Interviewer: The target is the flagellar assembly factor FliW from Helicobacter: MKGEKFIVKSHILGFEDVSEVELAEIDDGALAFLSMVGRDAELLLINPYKVREYSFEVPAGIQALLDMKADSKVKVFCVFVREKQTEIRINFLAPIILNYDNHTLAQVILTAKDYPNFGVAESIKDYIKE

The starting binder is a nanobody: EVQLVESGGGVVQPGGSLRLSCAASGFTISDSNMYWYRQAAGIERELIASIKFDGSIYYVDSVKGRFTISRDNSENTMYLQMNSLRAEDTGLYYCAREPPLVLRSGGYTSSGIMYWGQGTLVTVSS

Co-folded model of the target and the binder:
């Protein structure tokens, strides 16, 4: 699957040796595949704003690494895992920010102390109605 | 909820020392650019020191060599050590947080307005 290339500016959890990735959005940006260049590995991503009420402050260091401006074209995804059939667990404490203006990417590590309503492995079933 | 609480102000003689604290809650202090300002009677607030997320420090010339800004990330607290105090250092001292950039549904929001504490009074008088 062909994707759009991004340069990693803050290490992706579990892939600290990866400096370049390819992102392929699906389902009108609700989901994405993040392919690790140079590794035979792929992360599954979900748009958290389509799942729950979600907001977070961008650490000043991440803003600098991504050269974020008020008018930057950015997208946010969270990593999810699928275990056995339909069990989906989402990490809301480690969002990935993509700046489409300069094709840079960073994963942000949020603290549960500052975001007590976010979990590292939340079931999607907690947010699905009917 | 974001809060900044200053403490450590008081009355001191010229040449004396005070240590101000700025306890932060509702955010991680090392994720922000942080500032100390002061305000003397009848004057606008002036920046006197800053510490950025990466540890870069700035002082205005009038306090250089006398004041030391620091932070303790484990205590989520910023400090201002003030030595060799002078009468002109008298004023209300505020810690401040750079306006955050928040990502939410629909994009960015930023007030553009610094977060301020309530201030702590420093009086240098003989």
């Amino acid at each position: 699957m062909k994707g759009e290339k991004f340069i990693v500016k803050s290490h992706i959890l579990g892939f600290e040796d990866v400096s370049e990735v390819e992102l392929a959005e699906i389902d009108d940006g609700a989901l994405a595949f993040l392919s690790m260049v140079g590794r035979d590995a792929e992360l599954l991503l979900i748009n958290p704003y389509k799942v729950r009420e979600y907001s977070f402050e961008v650490p000043a260091g991440i803003q600098a690494l991504l050269d974020m401006k008020a008018d930057s074209k950015v997208k946010v995804f969270c990593v999810f895992v699928r275990e056995k059939q339909t069990e989906i667990r989402i990490n809301f404490l480690a969002p990935i920010i993509l700046n489409y203006d300069n094709h840079t990417l960073a994963q942000v590590i949020l603290t549960a102390k500052d975001y007590p309503n976010f979990g590292v492995a939340e079931s999607i079933k907690d947010y699905i109605k009917e | 909820e974001v809060q900044l609480v200053e403490s450590g102000g008081g009355v001191v003689q010229p040449g004396g020392s005070l240590r101000l604290s700025c306890a932060a809650s509702g955010f991680t202090i090392s994720d922000s650019n942080m500032y100390w300002y002061r305000q003397a009677a009848g004057i606008e607030r002036e920046l006197i020191a800053s510490i950025k997320f990466d540890g870069s420090i700035y002082y205005v010339d009038s306090v250089k060599g006398r004041f030391t800004i620091s932070r303790d990330n484990s205590e989520n607290t910023m400090y201002l050590q003030m030595n060799s105090l002078r009468a002109e250092d008298t004023g209300l001292y505020y810690c401040a947080r750079e306006p955050p950039l928040v990502l939410r549904s629909g994009g960015y929001t930023s007030s553009g307005i610094m977060y301020w504490g309530q201030g702590t009074l420093v009086t240098v008088s003989s």

Where do they meet?

Designer: Mainly along the target's loop from Tyr54 to Pro59, the helix after it, and a patch around Met68, Ala70 and Val74. The binder's CDR3 covers much of this, CDR2 meets the helix, and CDR1 reaches target Pro59, Ala60 and Asp114. Numbering runs sequentially along each chain, without an antibody scheme. All structures and binding outcomes here are computed predictions, not measurements.

Interviewer: The first trial is T109V, at a CDR3 threonine with no stable target contact. Does binding go down?

Designer: No, predicted binding stays about level, so the parent sequence, our best so far, is unchanged. Valine finds no lasting contact either, which probably explains it.

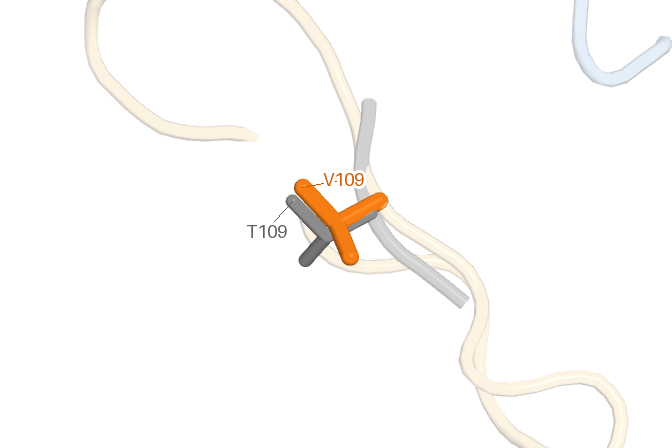
T109V, with no target residue near enough to draw; close-ups show old side chains in gray, new ones in orange and target residues in blue. Throughout, dashed lines are the polar contacts of just the one model drawn; a bond that most other predictions lack is treated as absent in the text.

Interviewer: Binder Arg97 forms a salt bridge with target Glu57, while binder Tyr108 lies on the Met68 patch and hydrogen-bonds to target Lys69's backbone. Should R97E with Y108T bind worse than the parent sequence?

Designer: Yes, far worse in the prediction, with no reliable placement of the binder. Charge repulsion and the lost aromatic ring are both plausible causes, but this trial cannot separate them.

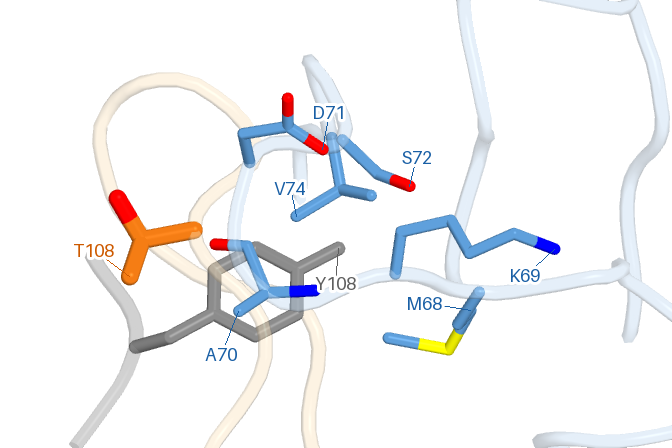
Y108T, overlaid on the earlier pose, with target Met68 through Ser72 and Val74.

Interviewer: In CDR1, Gly26 grazes target Asp114 and Thr28 hydrogen-bonds to it. Give me a call on G26A with T28I: keep, cut, or indifferent?

Designer: Cut; predicted binding worsens. Ala26 has no stable contact, and Ile28 only brushes target Thr111 and Asp114. Losing threonine's hydroxyl may be the cost, though the alanine could contribute.

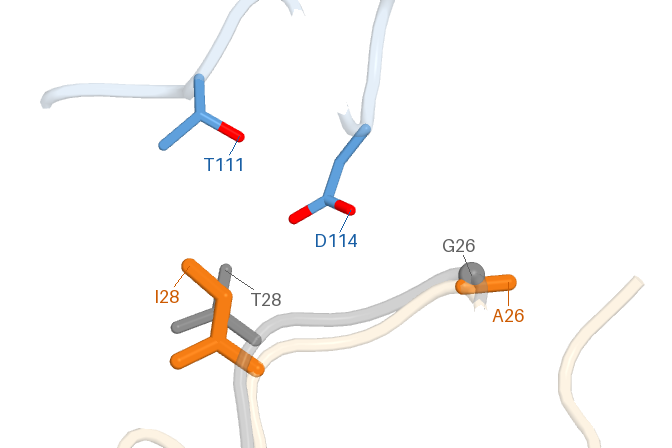
T28I and G26A with target Thr111 and Asp114.

Interviewer: Binder Ser105 rests against target Tyr49. Does S105G disrupt association?

Designer: No, modelled association is essentially unaffected, and the parent sequence stays. Glycine lightly touches target Tyr49 and Tyr54, suggesting that the serine side chain adds little.

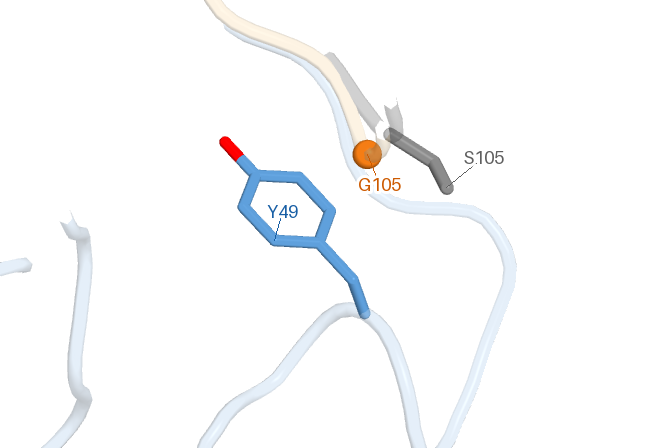
S105G beside target Tyr49.

Interviewer: Binder Asp31 sits against target Pro59 and shares a backbone hydrogen bond with Ala60; binder Arg104 leans on target Ser55. Assess whether D31N with R104S damages binding.

Designer: It doesn't; predicted binding improves, and both replacements enter the parent sequence. Asn31 keeps the same contacts, while Ser104 skims target Tyr49, Tyr54 and Ser55. Each replacement removes a charge, but the contacts don't explain the gain, and neither can take sole credit.

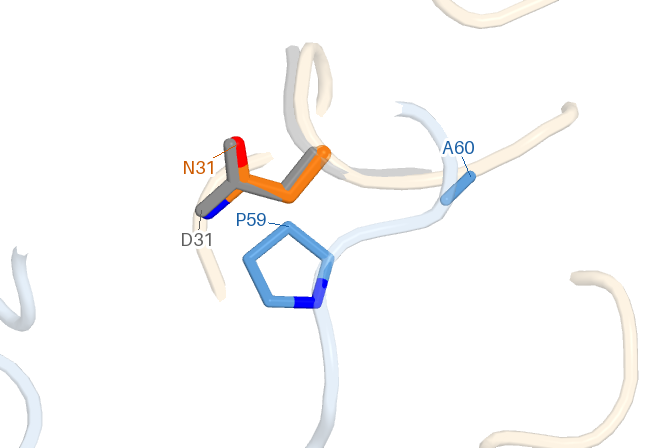
D31N with target Pro59 and Ala60.

Interviewer: In CDR2, Phe53 covers target Ala60, Gly61 and Ala64. Binder Tyr108 now hydrogen-bonds to the target backbone from Lys69 to Ser72. After F53M with Y108S, does binding go down?

Designer: Yes, predicted binding drops sharply, and the binder's position becomes uncertain. Removing both aromatic rings probably sacrifices broad packing surfaces, though their separate shares are unknown.

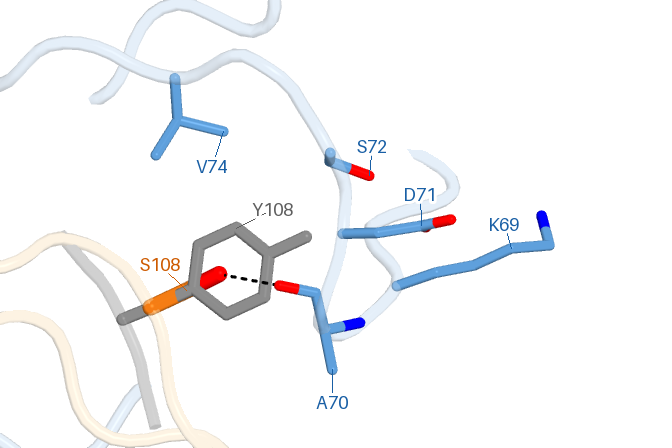
Y108S with target Lys69 through Ser72 and Val74.

Interviewer: T28Y replaces the binder threonine that hydrogen-bonds to target Asp114. Should this variant bind worse than the parent sequence?

Designer: Yes, it is expected to bind far worse. Tyrosine only grazes target Lys113 and Asp114. Since isoleucine also loses the bond, the position seems to need a hydroxyl held close to the backbone.

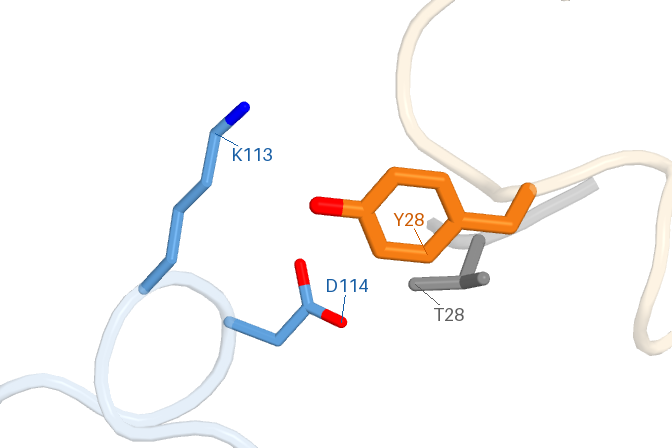
T28Y with target Lys113 and Asp114.

Interviewer: Asn33 in CDR1 just brushes target Ala60. Your call on N33W: keep, cut, or indifferent?

Designer: Cut; computed binding is much worse. Tryptophan finds no stable partner, and binder Phe53 loses contact with target Ala64. The bulky ring may disturb neighboring packing on the helix.

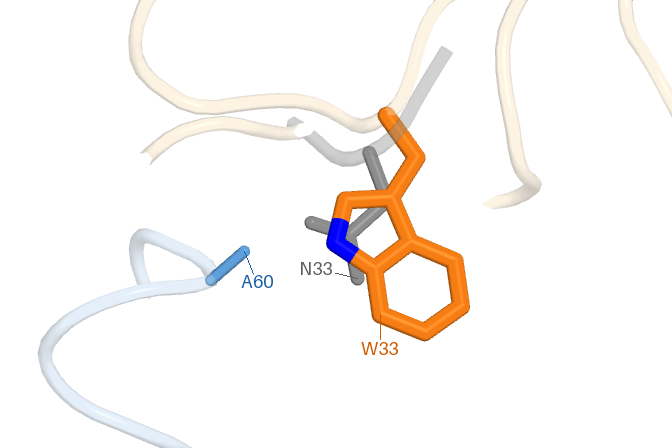
N33W beside target Ala60.

Interviewer: Binder Leu101 pairs its backbone with target Val58 and nestles against Gln63 and Met68; binder Ser104 lightly touches the target around Ser55. Does L101D with S104L disrupt association?

Designer: Yes, predicted association is severely disrupted, leaving no dependable pose. Putting a charge against greasy Met68 is a likely penalty, but the leucine at 104 could also matter.

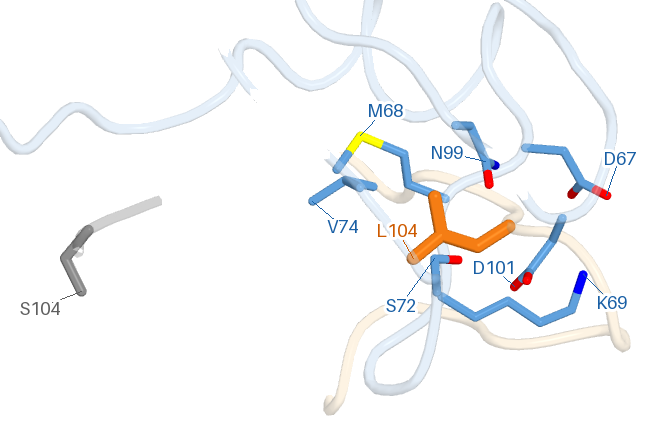
S104L, overlaid on the earlier pose, with target residues including Asp67, Met68, Lys69 and Val74.

Interviewer: Binder Thr109 still has no stable target contact. Assess whether T109V damages binding in the current parent sequence.

Designer: It doesn't; predicted binding improves, and valine is carried forward. It now sits on target Met68, Ala70 and Val74, a nonpolar patch suited to a methyl in place of a hydroxyl. Binder Leu101 gains contact with target Val58 and Lys69, while binder Ser105 and Tyr108 lose their packing on target Tyr49 and Ser72, respectively. The same replacement is neutral without D31N and R104S, so that pair may let CDR3 settle differently.

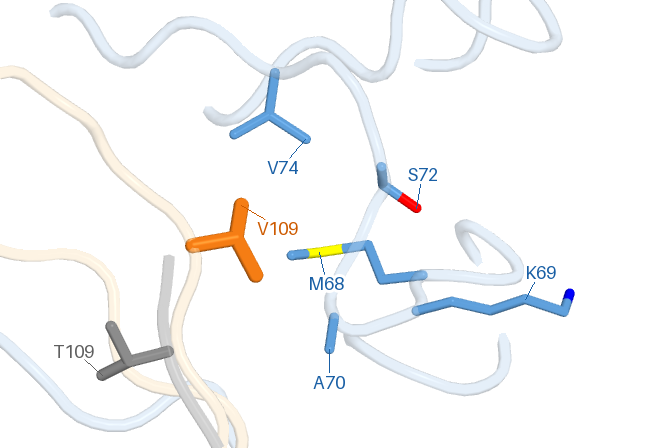
T109V, with the old binder overlaid on the new pose, near target Met68, Lys69, Ala70, Ser72 and Val74.

Interviewer: Pro100 in CDR3 lies against target Glu57. After P100L, does binding go down?

Designer: No, predicted binding goes up, and leucine joins the parent sequence. It touches both Glu57 and Ala60 on the target, and the backbone of binder Phe27 gains a hydrogen bond to target Asp114. Leucine's longer reach probably fills space that proline leaves open.

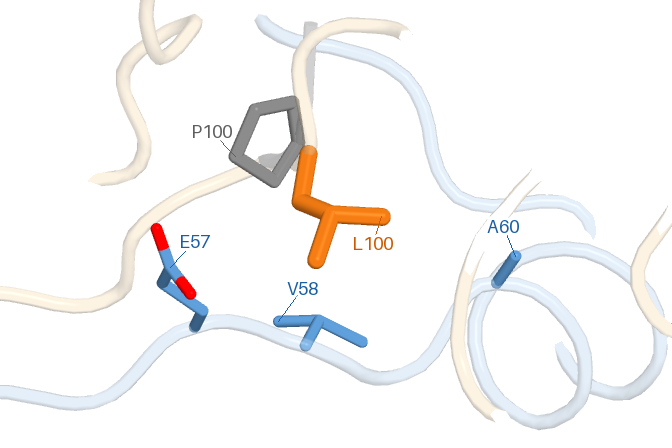
P100L with target Glu57, Val58 and Ala60.

Interviewer: With binder Leu100 spanning target Glu57 and Ala60, should L100R bind worse than the parent sequence?

Designer: Yes, far worse by prediction. Arginine forms a salt bridge with Glu57 but gives up Ala60, and binder Thr28 loses its backbone bond to target Asp114. An attractive charge pair apparently cannot make up for leucine's fit.

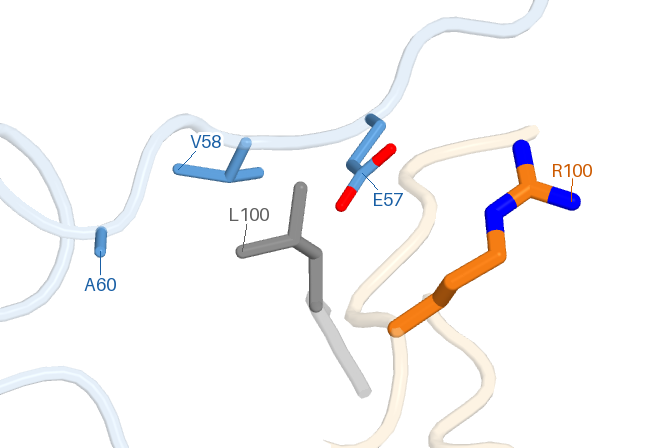
L100R with target Glu57, Val58 and Ala60.

Interviewer: Binder Gly26 makes only glancing contact with target Asp114. Is G26R a keep, a cut, or indifferent?

Designer: Indifferent; computed binding is about flat, so glycine stays. Arginine also just grazes Asp114 and forms no salt bridge, probably because this position lies at the interface's edge.

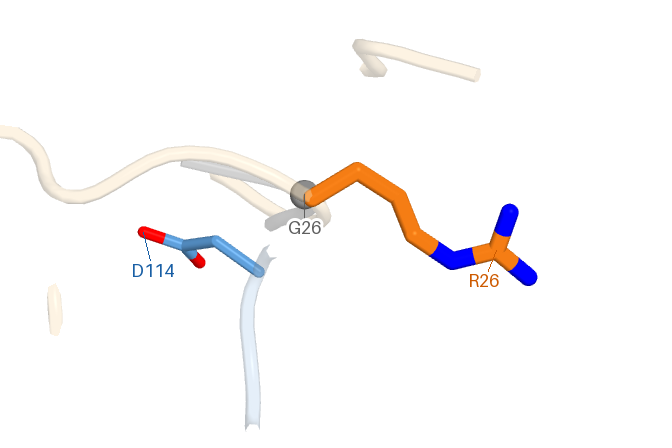
G26R beside target Asp114.

Interviewer: Gly107 in CDR3 lightly touches target Tyr49. Does G107E disrupt association?

Designer: Yes, modelled association is badly disrupted, and no trustworthy pose emerges. That faint contact doesn't explain so large a loss. The loop may need glycine's backbone freedom, or lack room for a charged side chain.

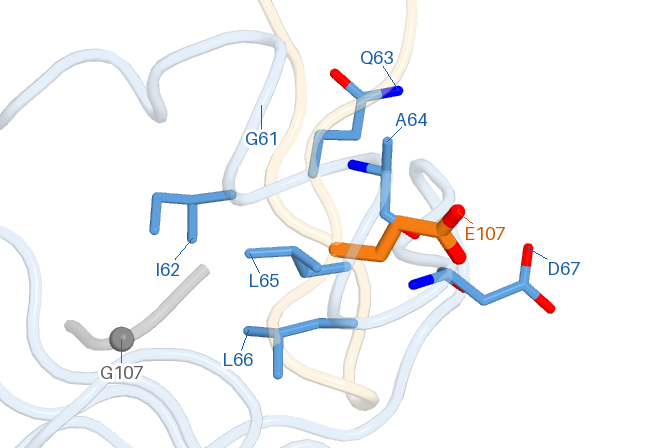
G107E, overlaid on the earlier pose, with target Gly61 through Asp67.

Interviewer: Binder Phe53 lies across Ala60, Gly61 and Ala64 of the target helix. Assess whether F53L damages binding.

Designer: It does; predicted binding suffers greatly. Leucine retains only Ala60, and binder Phe27 loses its bond to target Asp114. Those small helix residues likely present a flat surface that a ring covers better than a branched chain.

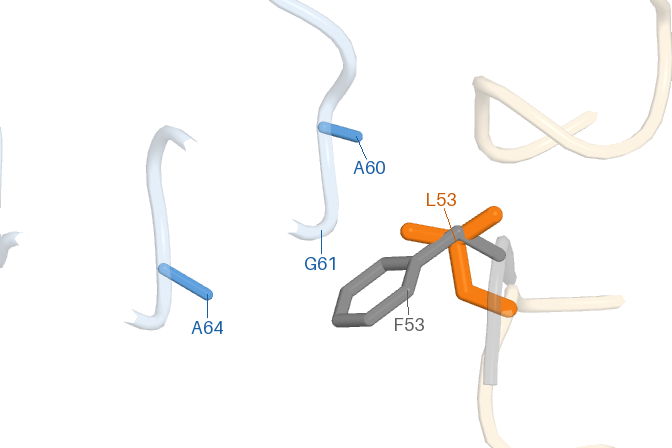
F53L with target Ala60, Gly61 and Ala64.

Interviewer: Back to binder Leu100, against target Glu57 and Ala60. After L100F, does binding go down?

Designer: Yes, predicted binding falls steeply. Phenylalanine keeps Glu57 but meets target Pro59 instead of Ala60. Among proline, leucine, arginine and phenylalanine, only leucine packs against Ala60, suggesting that shape matters more than bulk or greasiness alone.

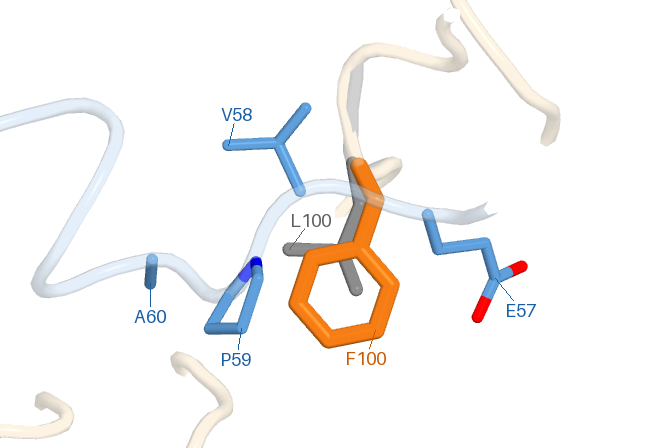
L100F with target Glu57 through Ala60.

Interviewer: Binder Leu103 tucks among target Phe56, Val58, Met68 and Ile97, while its backbone hydrogen-bonds to Tyr49, Ser55 and Phe56. Should L103F bind worse than the parent sequence?

Designer: Yes, it is predicted to bind far worse, with no credible bound arrangement. The ring is probably too large for this hydrophobic pocket, and displacing the residue would strain its backbone bonds too.

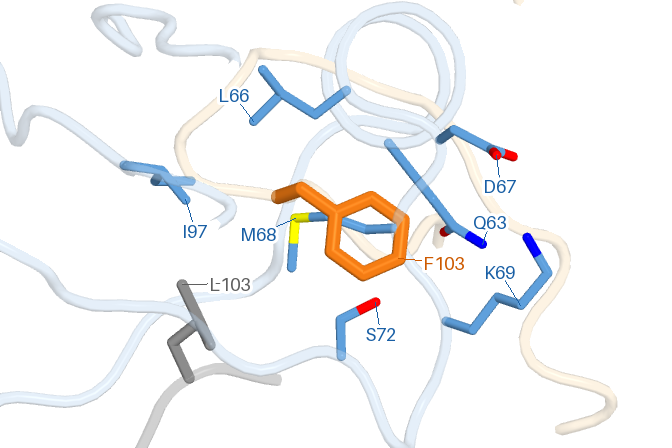
L103F, overlaid on the earlier pose, with target residues including Gln63, Leu66, Met68 and Ile97.

Interviewer: Binder Ser32 grazes target Ala60, and binder Tyr115 grazes target Glu57. Give me a call on S32R with Y115D: keep, cut, or indifferent?

Designer: Cut; predicted binding is much worse. Neither new residue holds a target contact, and binder Phe27 and Thr28 lose their hydrogen bonds to target Asp114. Arginine may shift CDR1, or aspartate may repel Glu57; the pairing leaves this unresolved.

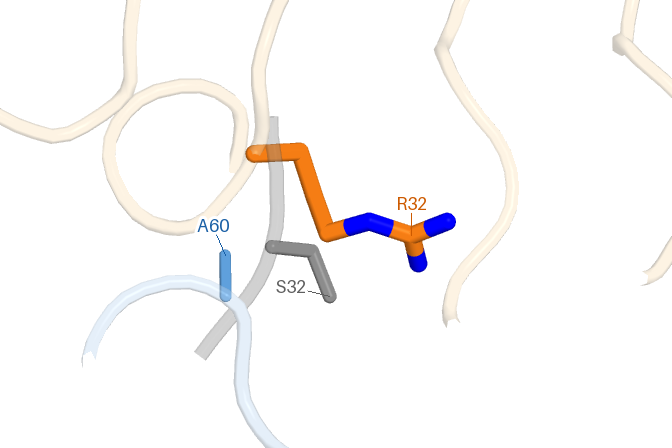
S32R beside target Ala60.

Interviewer: Which variant ranks highest overall?

Designer: The one carrying D31N, P100L, R104S and T109V, predicted to bind far better than the start, with a confidently modelled interface: EVQLVESGGGVVQPGGSLRLSCAASGFTISNSNMYWYRQAAGIERELIASIKFDGSIYYVDSVKGRFTISRDNSENTMYLQMNSLRAEDTGLYYCAREPLLVLSSGGYVSSGIMYWGQGTLVTVSS

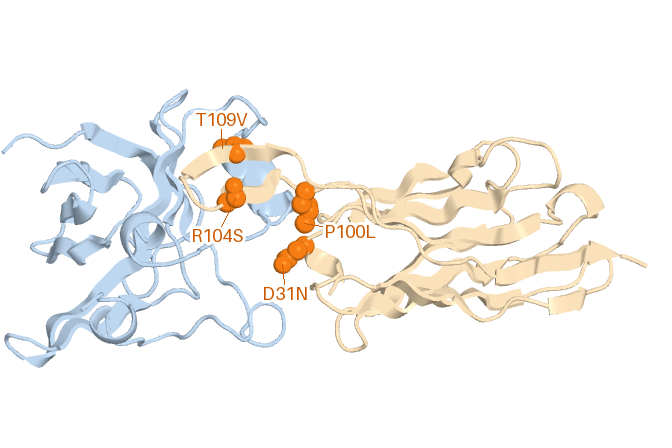
The final complex, with the target pale blue, the binder pale orange and side chains that differ from the start as orange spheres.

Interviewer: What does this target want from a binder?

Designer: The predictions favor a CDR3 that pairs its backbone with target Phe56 and Val58 and supplies well-fitted aliphatic side chains: Leu100 reaching target Ala60, Leu101 and Leu103 around Met68, and Val109 on the adjoining patch. That valine's benefit appears with Asn31 and Ser104 present in the binder.

Around this core, they favor an aromatic ring at binder position 53 against the helix and a short hydroxyl side chain at 28 for target Asp114. Binder Arg97 retains its salt bridge to target Glu57. It and binder Tyr108 seem worth preserving, although neither is replaced alone and Tyr108 is not among the final design's main contacts.

The predictions disfavor phenylalanine at binder positions 100 and 103, arginine at 100, tryptophan at 33 and glutamate at 107. They also argue against treating a faint contact as spare room: binder position 26 tolerates a large side chain, whereas 33 and 107 fare far better left small.